# Designing an antibody Fv against a GatB/YqeY domain protein

The target is a GatB/YqeY domain-containing protein from Bacillota, possibly a single domain of a longer chain.

Target sequence: LTVLAREVKQHKDHLLECKKAGREDLVNKLQSEIQILSAYLPEQLTEEELVDIIKQVISEVGATSKADMGKVMTAVMPKVKGKTDGPLVNKLVIQLLA

Starting Fv: VH: QVQLQESGAEVMKPGASVKISCKATGYTSTYDYMEWMKQRPGGGLEYIGEINLKKGTTYYNEKFKGKATFTADTSSNTAYMQLSSLTSEDSAVYYCARRTDDLEYWGQGTTLTVSS VL: DIELTQSPATLSVTPGDSVSLSCRASQSIFDILHWYQQKSHEPPRLLIKYADERESGIPSRFSGSGSGTDFTLSINSVETEDFGMYFCGQFFSEPPTFGGGTKLEIK

In silico complex, binder last:
Amino acid sequence: LTVLAREVKQHKDHLLECKKAGREDLVNKLQSEIQILSAYLPEQLTEEELVDIIKQVISEVGATSKADMGKVMTAVMPKVKGKTDGPLVNKLVIQLLA
Amino acid sequence: QVQLQESGAEVMKPGASVKISCKATGYTSTYDYMEWMKQRPGGGLEYIGEINLKKGTTYYNEKFKGKATFTADTSSNTAYMQLSSLTSEDSAVYYCARRTDDLEYWGQGTTLTVSS
Amino acid sequence: DIELTQSPATLSVTPGDSVSLSCRASQSIFDILHWYQQKSHEPPRLLIKYADERESGIPSRFSGSGSGTDFTLSINSVETEDFGMYFCGQFFSEPPTFGGGTKLEIK
């Protein structure tokens, strides 16, 4: 599952680069591959849903500052594994603890 | 687009204090932290701490509490790190950095030599 | 603090060789692990972020893998410009910490 989520993420990153380069043939191919791979993943969290989960975790662990980032990350990652990517979670935690 | 320019190399005597500057240009990020790193010769990197340039709040690695003090001057887009009570253990290259999830910029480094 | 242990300390190779560098974390940091290249008299340069995401402008011969505690940086067909120091760094927990480095040098 973790390997599959990484494959989807890598394909999405490549898709962005291909869009910048104007390679419509590759864009269409990558979009199709992403759709096929994503069918094997759990339903993905929206950013709004993820923010709500992170806020709840921040409250639960009593986090108040960036110094508490490790506590938040440790508690939130098991709840969202396979439903989002780690970089997005990390970015949102930083923003919400700022 | 963001460029970080640090102040020049310093040679100091034990017991002195030094202030290293880091001027940012092209800065427009909502992530307003400036981070500071230490690298001794032949050694790895050590995180010293950070300052929020808008709020003025600071975070220090426990190892550097009492050694490093951060300030900032928003009118000149310059962050400062003061190192006090210098010893030979403070001889190192010091980097300022803006490190976020999406973007990472480093200054060119400031070499500090503390010699008795 | 989270300790990052890099191995080997030194890799001596000929241009064209392929190599793997290891970084091991003292506890799970999920994929919040970054790889840096540092050449003499230069600041670190971010190569790979979040274990496997290549930074813009980094050649495709660099790739990263791993999660949890065990991470690998791979360089396929080393070029002369690749010699230097390589560090892993974690930004999962405060304070951020870095590995001791692997020196990639010409044989």

Numbering is sequential along each chain. Binder residues are marked VH or VL, and unmarked residues belong to the target. The site combines a loop carrying K66 and A67 with helical surfaces bearing M73, T74, M77, P87, N90, K91, I94 and Q95. R6 and K9 lie at its edge.

All structures and binding effects here are computed predictions, not measurements. Each design mutates the running best, initially the starting Fv, and is compared with it.

## VL F30Y

The predicted effect of VL F30Y on binding is favorable. This CDR-L1 ring rests against M77 with or without the hydroxyl, but the pose shifts and VL Y50 gains contact with K91. The benefit may come from that reseating. The mutation is carried forward.

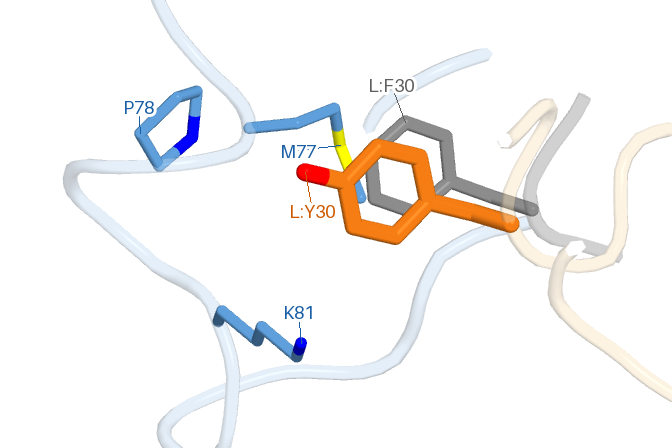
VL F30Y near M77, P78 and K81, with the old side chain gray, the new one orange and target residues blue. Here and below, any dashes link polar atoms that lie close in one sampled model; some don't hold up in repeat predictions, and the text doesn't count them.

## VL D52S

Per the model, VL D52S probably leaves affinity about the same. The CDR-L2 aspartate forms a salt bridge with R6, whereas serine only grazes K9 and D13. This peripheral charge pair apparently contributes little. The running best is unchanged.

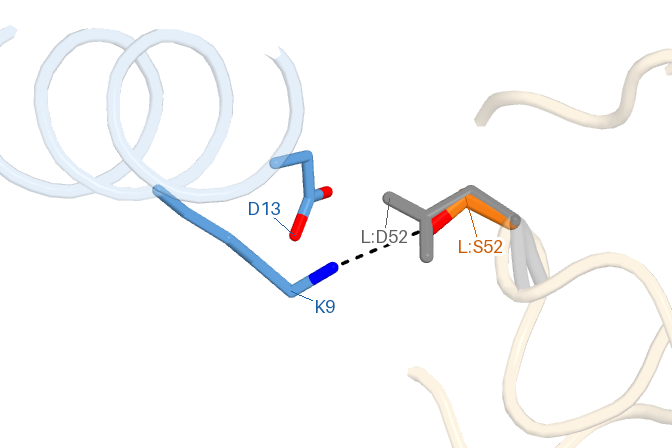
VL D52S near K9 and D13, with the old binder superposed on the new pose.

## VL P96Y

With VL P96Y, the Fv is predicted to bind more readily. The CDR-L3 proline makes no lasting contact, while tyrosine hydrogen-bonds to K66 and lies against M69. VL E94 trades its A67 contact for a salt bridge with K66, and VL Y50 loses N90. A ring with a polar tip plausibly suits the neighboring methionine and lysine. This becomes the running best.

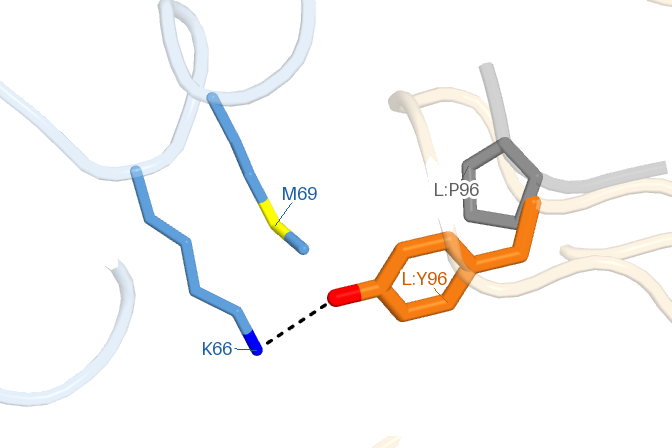
VL P96Y beside K66 and M69.

## VH E35D

VH E35D: a much worse binder, by prediction. The CDR-H1 glutamate forms a salt bridge with K66. Aspartate keeps the charge but has no stable contact, and the Fv docks differently. Being one methylene shorter, it probably cannot reach the lysine. Glutamate stays.

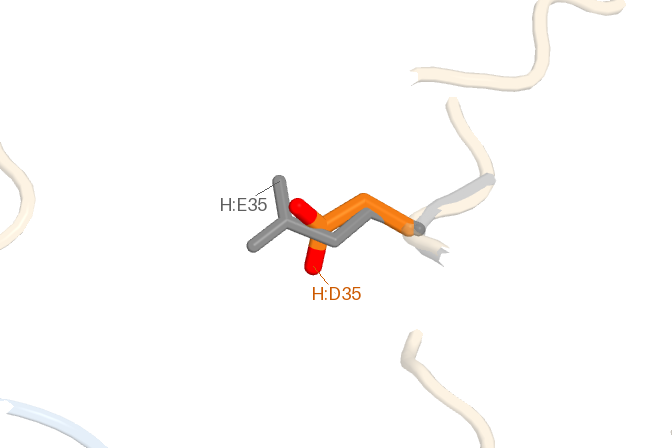
VH E35D, with the old binder superposed on the new pose and no target residue close enough to draw.

## VH K55F + VL S93E

The computed effect of VH K55F + VL S93E is strongly unfavorable. Beforehand, VH K55 in CDR-H2 hydrogen-bonds to the backbone of A98, and VL S93 in CDR-L3 brushes G70. The variant cannot be placed reliably on the target. Phenylalanine cannot donate that bond and glutamate adds bulk and charge, so either could be responsible. Neither is kept.

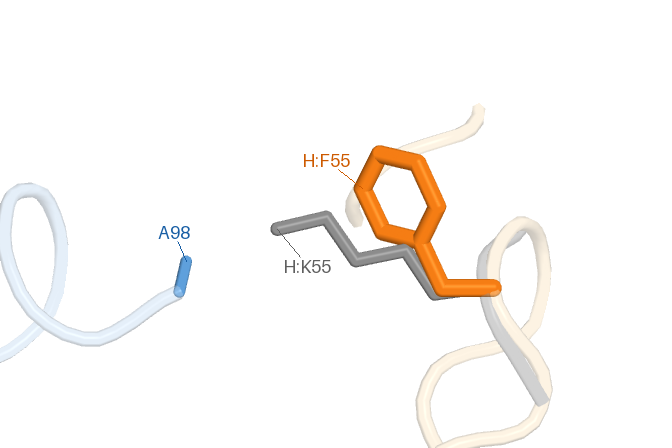
VH K55F near A98, with the variant superposed on the earlier pose.

## VL Y50V + VL S93T

According to the model, VL Y50V + VL S93T probably lowers affinity sharply. Valine removes the CDR-L2 ring that covers P87, and threonine adds a branch near G70. No dependable pose emerges. Losing the ring against proline is a plausible cause, though the threonine may share the blame. Both are dropped.

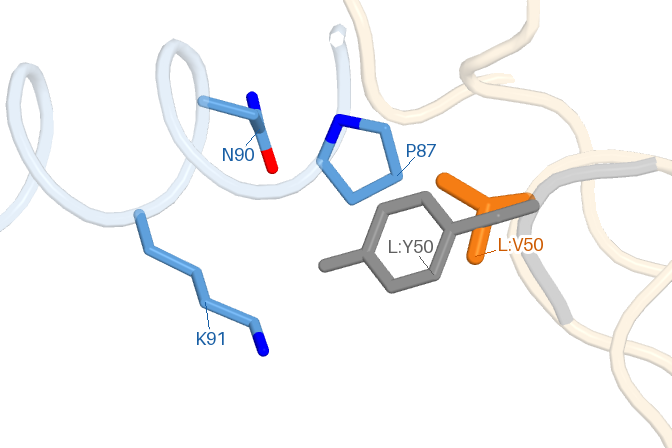
VL Y50V near P87, N90 and K91, with the variant superposed on the earlier pose.

## VL F92L

Carrying VL F92L, the Fv is expected to bind far less readily. The CDR-L3 phenylalanine sits against M73, but leucine contacts M69 instead and the pose shifts. VH Y59 loses A67, while VL I32 and the VL F91 backbone both lose N90. The flat ring seems to seat the Fv in a way leucine cannot, and it is retained.

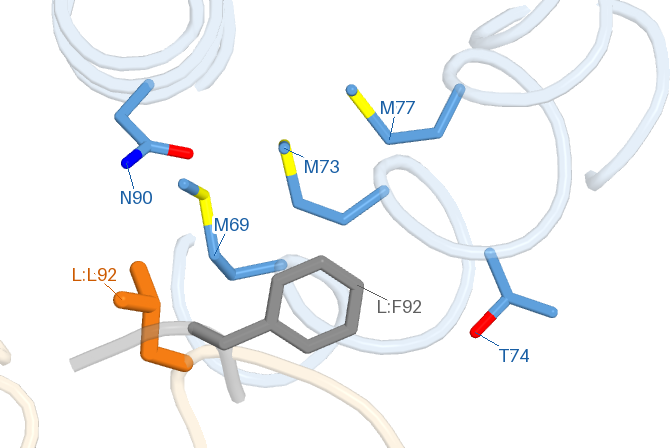
VL F92L among M69, M73, T74, M77 and N90.

## VH K55L + VL Y50I

VH K55L + VL Y50I: much weaker predicted binding. Leucine loses the hydrogen bond to A98 and finds no regular partner. Isoleucine leaves P87 for K66 and A67, in a different binding orientation. Both original contacts may help orient the Fv, but their roles cannot be separated here. The running best stands.

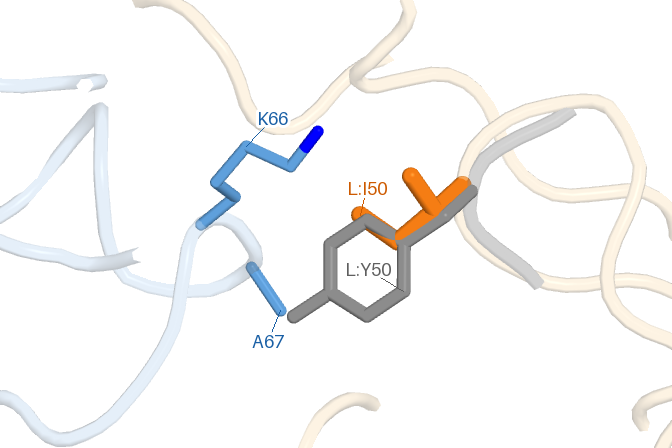
VL Y50I near K66 and A67, with the old binder superposed on the new pose.

## VL I32P

For VL I32P, the modelled effect on binding is very unfavorable. The CDR-L1 isoleucine nestles against G86 and N90, whereas proline scarcely reaches N90. The VL F91 backbone bond to N90 disappears, as do the polar links from VL E94 and VL Y96 to K66. VL Y50 picks up N90, but VL E53 approaches the like-charged D85. Proline probably removes packing and distorts the loop. It is discarded.

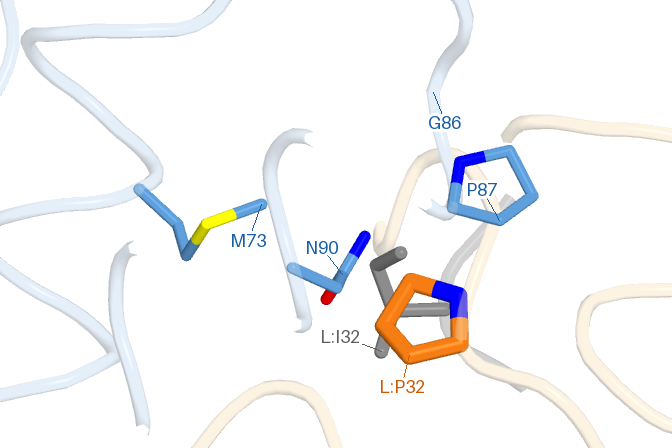
VL I32P near M73, G86, P87 and N90.

## VL F92Y

The model suggests that VL F92Y greatly lowers affinity. Tyrosine keeps the M73 contact and adds hydrogen bonds to T74, including its backbone, while VL Y96 loses M69. These contacts do not readily explain so large a drop. Together with the leucine result, it suggests a close fit for phenylalanine, which stays.

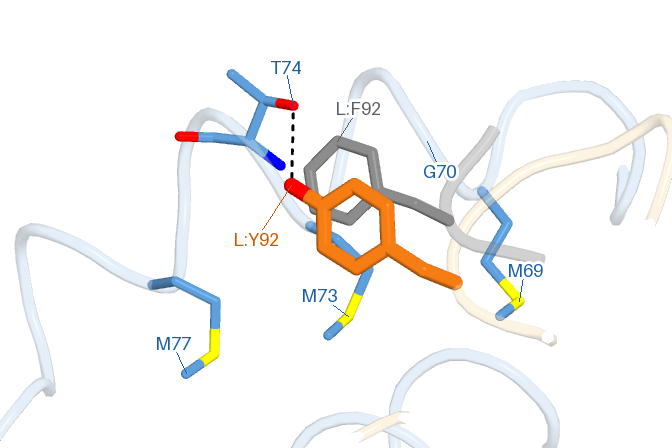
VL F92Y among M69, G70, M73, T74 and M77.

## VL D31E + VL F91G

With VL D31E + VL F91G, the Fv binds more readily in the model. The CDR-L1 aspartate touches P87. The longer glutamate also lies against G86 and hydrogen-bonds to its backbone, despite nearing the acidic D85. In CDR-L3, glycine keeps the bond to N90, which uses the binder's backbone. Added reach or freed space could explain the gain, and both mutations are carried forward.

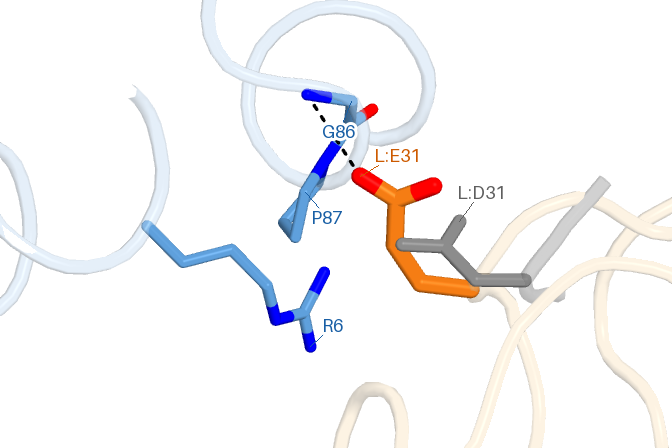
VL D31E near R6, G86 and P87.

## VH Y31K + VH Y59F

VH Y31K + VH Y59F: a far poorer binder, as computed. VH Y31 in CDR-H1 hydrogen-bonds to K66 and contacts I94, and VH Y59 in CDR-H2 rests on A67. Neither replacement holds a contact, the pose moves, and VH D101 loses K91. A lysine may be unwelcome near K66, though the missing VH Y59 hydroxyl could also matter. Both tyrosines remain.

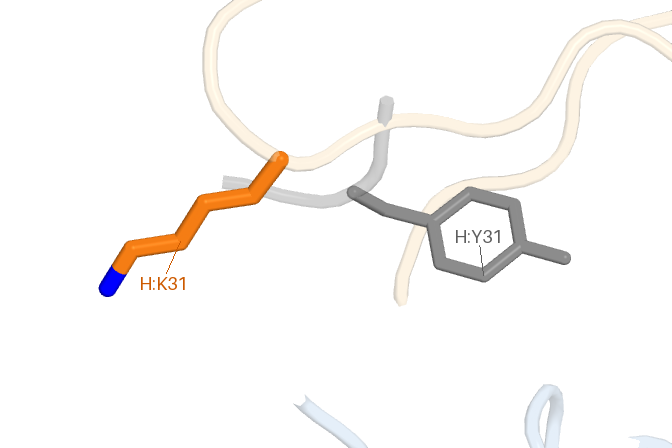
VH Y31K, with the old binder superposed on the new pose and no target residue close enough to draw.

## VH Y33F + VL E94L

The prediction for VH Y33F + VL E94L is a favorable effect on binding. The CDR-H1 ring keeps K66 and adds A98. In CDR-L3, the glutamate by now only skims K66 and M69, whereas leucine packs against both. VH K55 gains packing with A98 and VL E53 with K9, while VH Y31 loses I94. Nonpolar groups probably suit the methionine and the hydrocarbon stem of K66. The pair joins the running best.

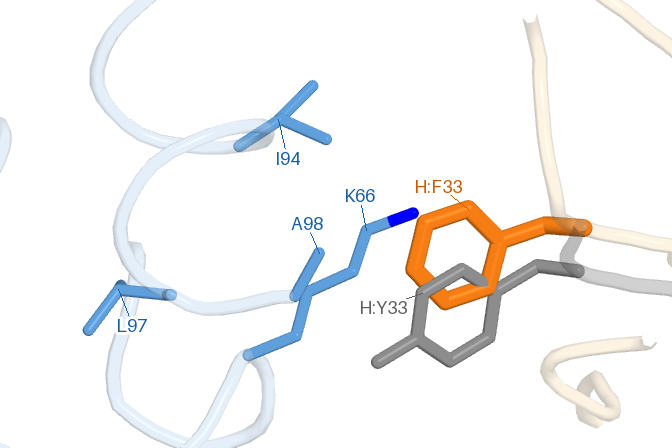
VH Y33F near K66, I94, L97 and A98.

## VH Y59M + VL Y96W

Per the model, VH Y59M + VL Y96W probably makes little difference to affinity. Methionine contacts K66 in place of A67. Tryptophan covers K66 and M69 but lacks the tyrosine's hydrogen bond. Packing is lost between VH K55 and A98, VL E53 and K9, and VL L94 and M69. Gains and losses may cancel, and neither mutation is adopted.

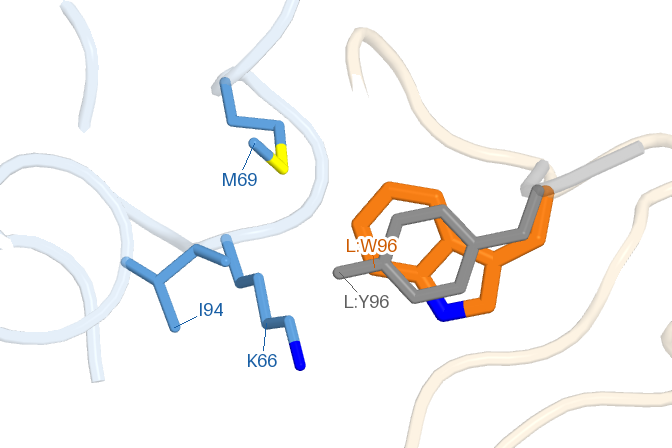
VL Y96W near K66, M69 and I94.

## VH D101W + VL Y50H

Bearing VH D101W + VL Y50H, the Fv is predicted to bind much as before. In CDR-H3, tryptophan extends the aspartate's K91 contact to I94 and Q95. Histidine keeps a ring on P87, which VL I32 now also touches. The pair is tolerated, unlike those placing valine or isoleucine at VL 50, hinting that a ring matters there. The running best is unchanged.

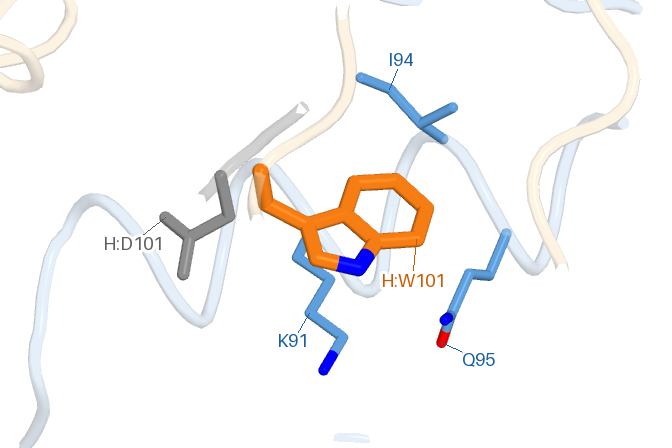
VH D101W beside K91, I94 and Q95.

## VH F33W + VH K55Y

VH F33W + VH K55Y: a large predicted loss of binding. The Fv adopts another pose, with tryptophan on K71 instead of K66 and A98. Tyrosine loses the lysine's hold on A98 and gains no lasting replacement. The larger rings may not fit, though either alone could be the cause. Both are left behind.

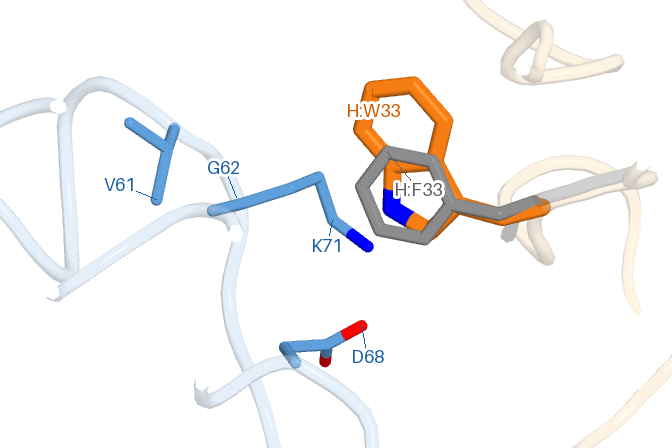
VH F33W near V61, G62, D68 and K71, with the old binder superposed on the new pose.

## VH R99E + VL E53R

The computed effect of VH R99E + VL E53R on binding is favorable. The CDR-H3 arginine has no consistent contact, while glutamate forms a salt bridge with K66. The CDR-L2 glutamate pairs with K9 but sits near the acidic D13 and D85. Arginine instead pairs with D85 and lies against P87, although close to the positive K91. VL Y50 gains a hydrogen bond to N90, and VL D52 loses R6. Both reversals plausibly improve charge matching, and they are kept together.

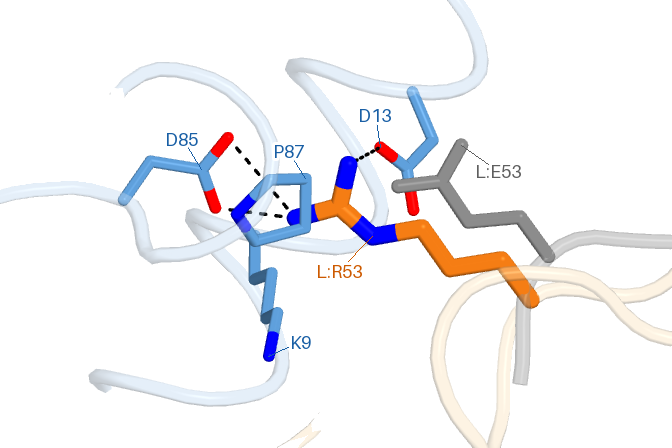
VL E53R near K9, D13, D85 and P87.

## The resulting Fv

The best design overall carries VH Y33F + R99E and VL F30Y + D31E + E53R + F91G + E94L + P96Y. It is predicted to bind far better than the starting Fv, with a confidently modelled interface.

Final Fv: VH: QVQLQESGAEVMKPGASVKISCKATGYTSTYDFMEWMKQRPGGGLEYIGEINLKKGTTYYNEKFKGKATFTADTSSNTAYMQLSSLTSEDSAVYYCARETDDLEYWGQGTTLTVSS VL: DIELTQSPATLSVTPGDSVSLSCRASQSIYEILHWYQQKSHEPPRLLIKYADRRESGIPSRFSGSGSGTDFTLSINSVETEDFGMYFCGQGFSLPYTFGGGTKLEIK

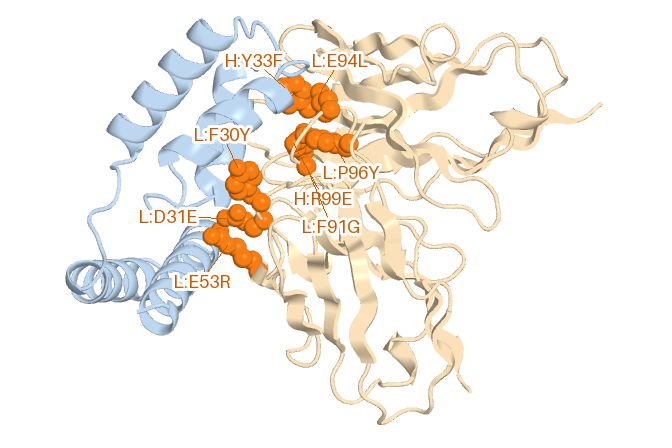
The whole complex, with the target pale blue, the binder pale orange and side chains that differ from the start as orange spheres.

## What this target wants

The predictions favor surrounding K66 with acids long enough to reach it, namely VH E35, VH E50 and VH E99, plus a hydrogen bond from VL Y96. VH F33 and VL L94 cover its stem. The methionines favor nonpolar surfaces: VL L94 and VL Y96 on M69, VL F92 and VL I32 on M73, and the ring of VL Y30 on M77.

Along the other helix, the favored arrangement has a ring at VL 50 and VL E31 on P87, a VL 91 backbone bond to N90, and salt bridges from VL R53 to D85 and VH D101 to K91. VH K55 holds A98. The salt bridge to R6 appears dispensable.

The predictions argue against shortening VH E35, putting proline at VL 32, or replacing VL F92 with leucine or tyrosine. Replacing VH K55 or VL S93, putting an aliphatic residue at VL 50, and introducing VH Y31K, VH Y59F or VH F33W also look risky, though that evidence comes only from paired mutations.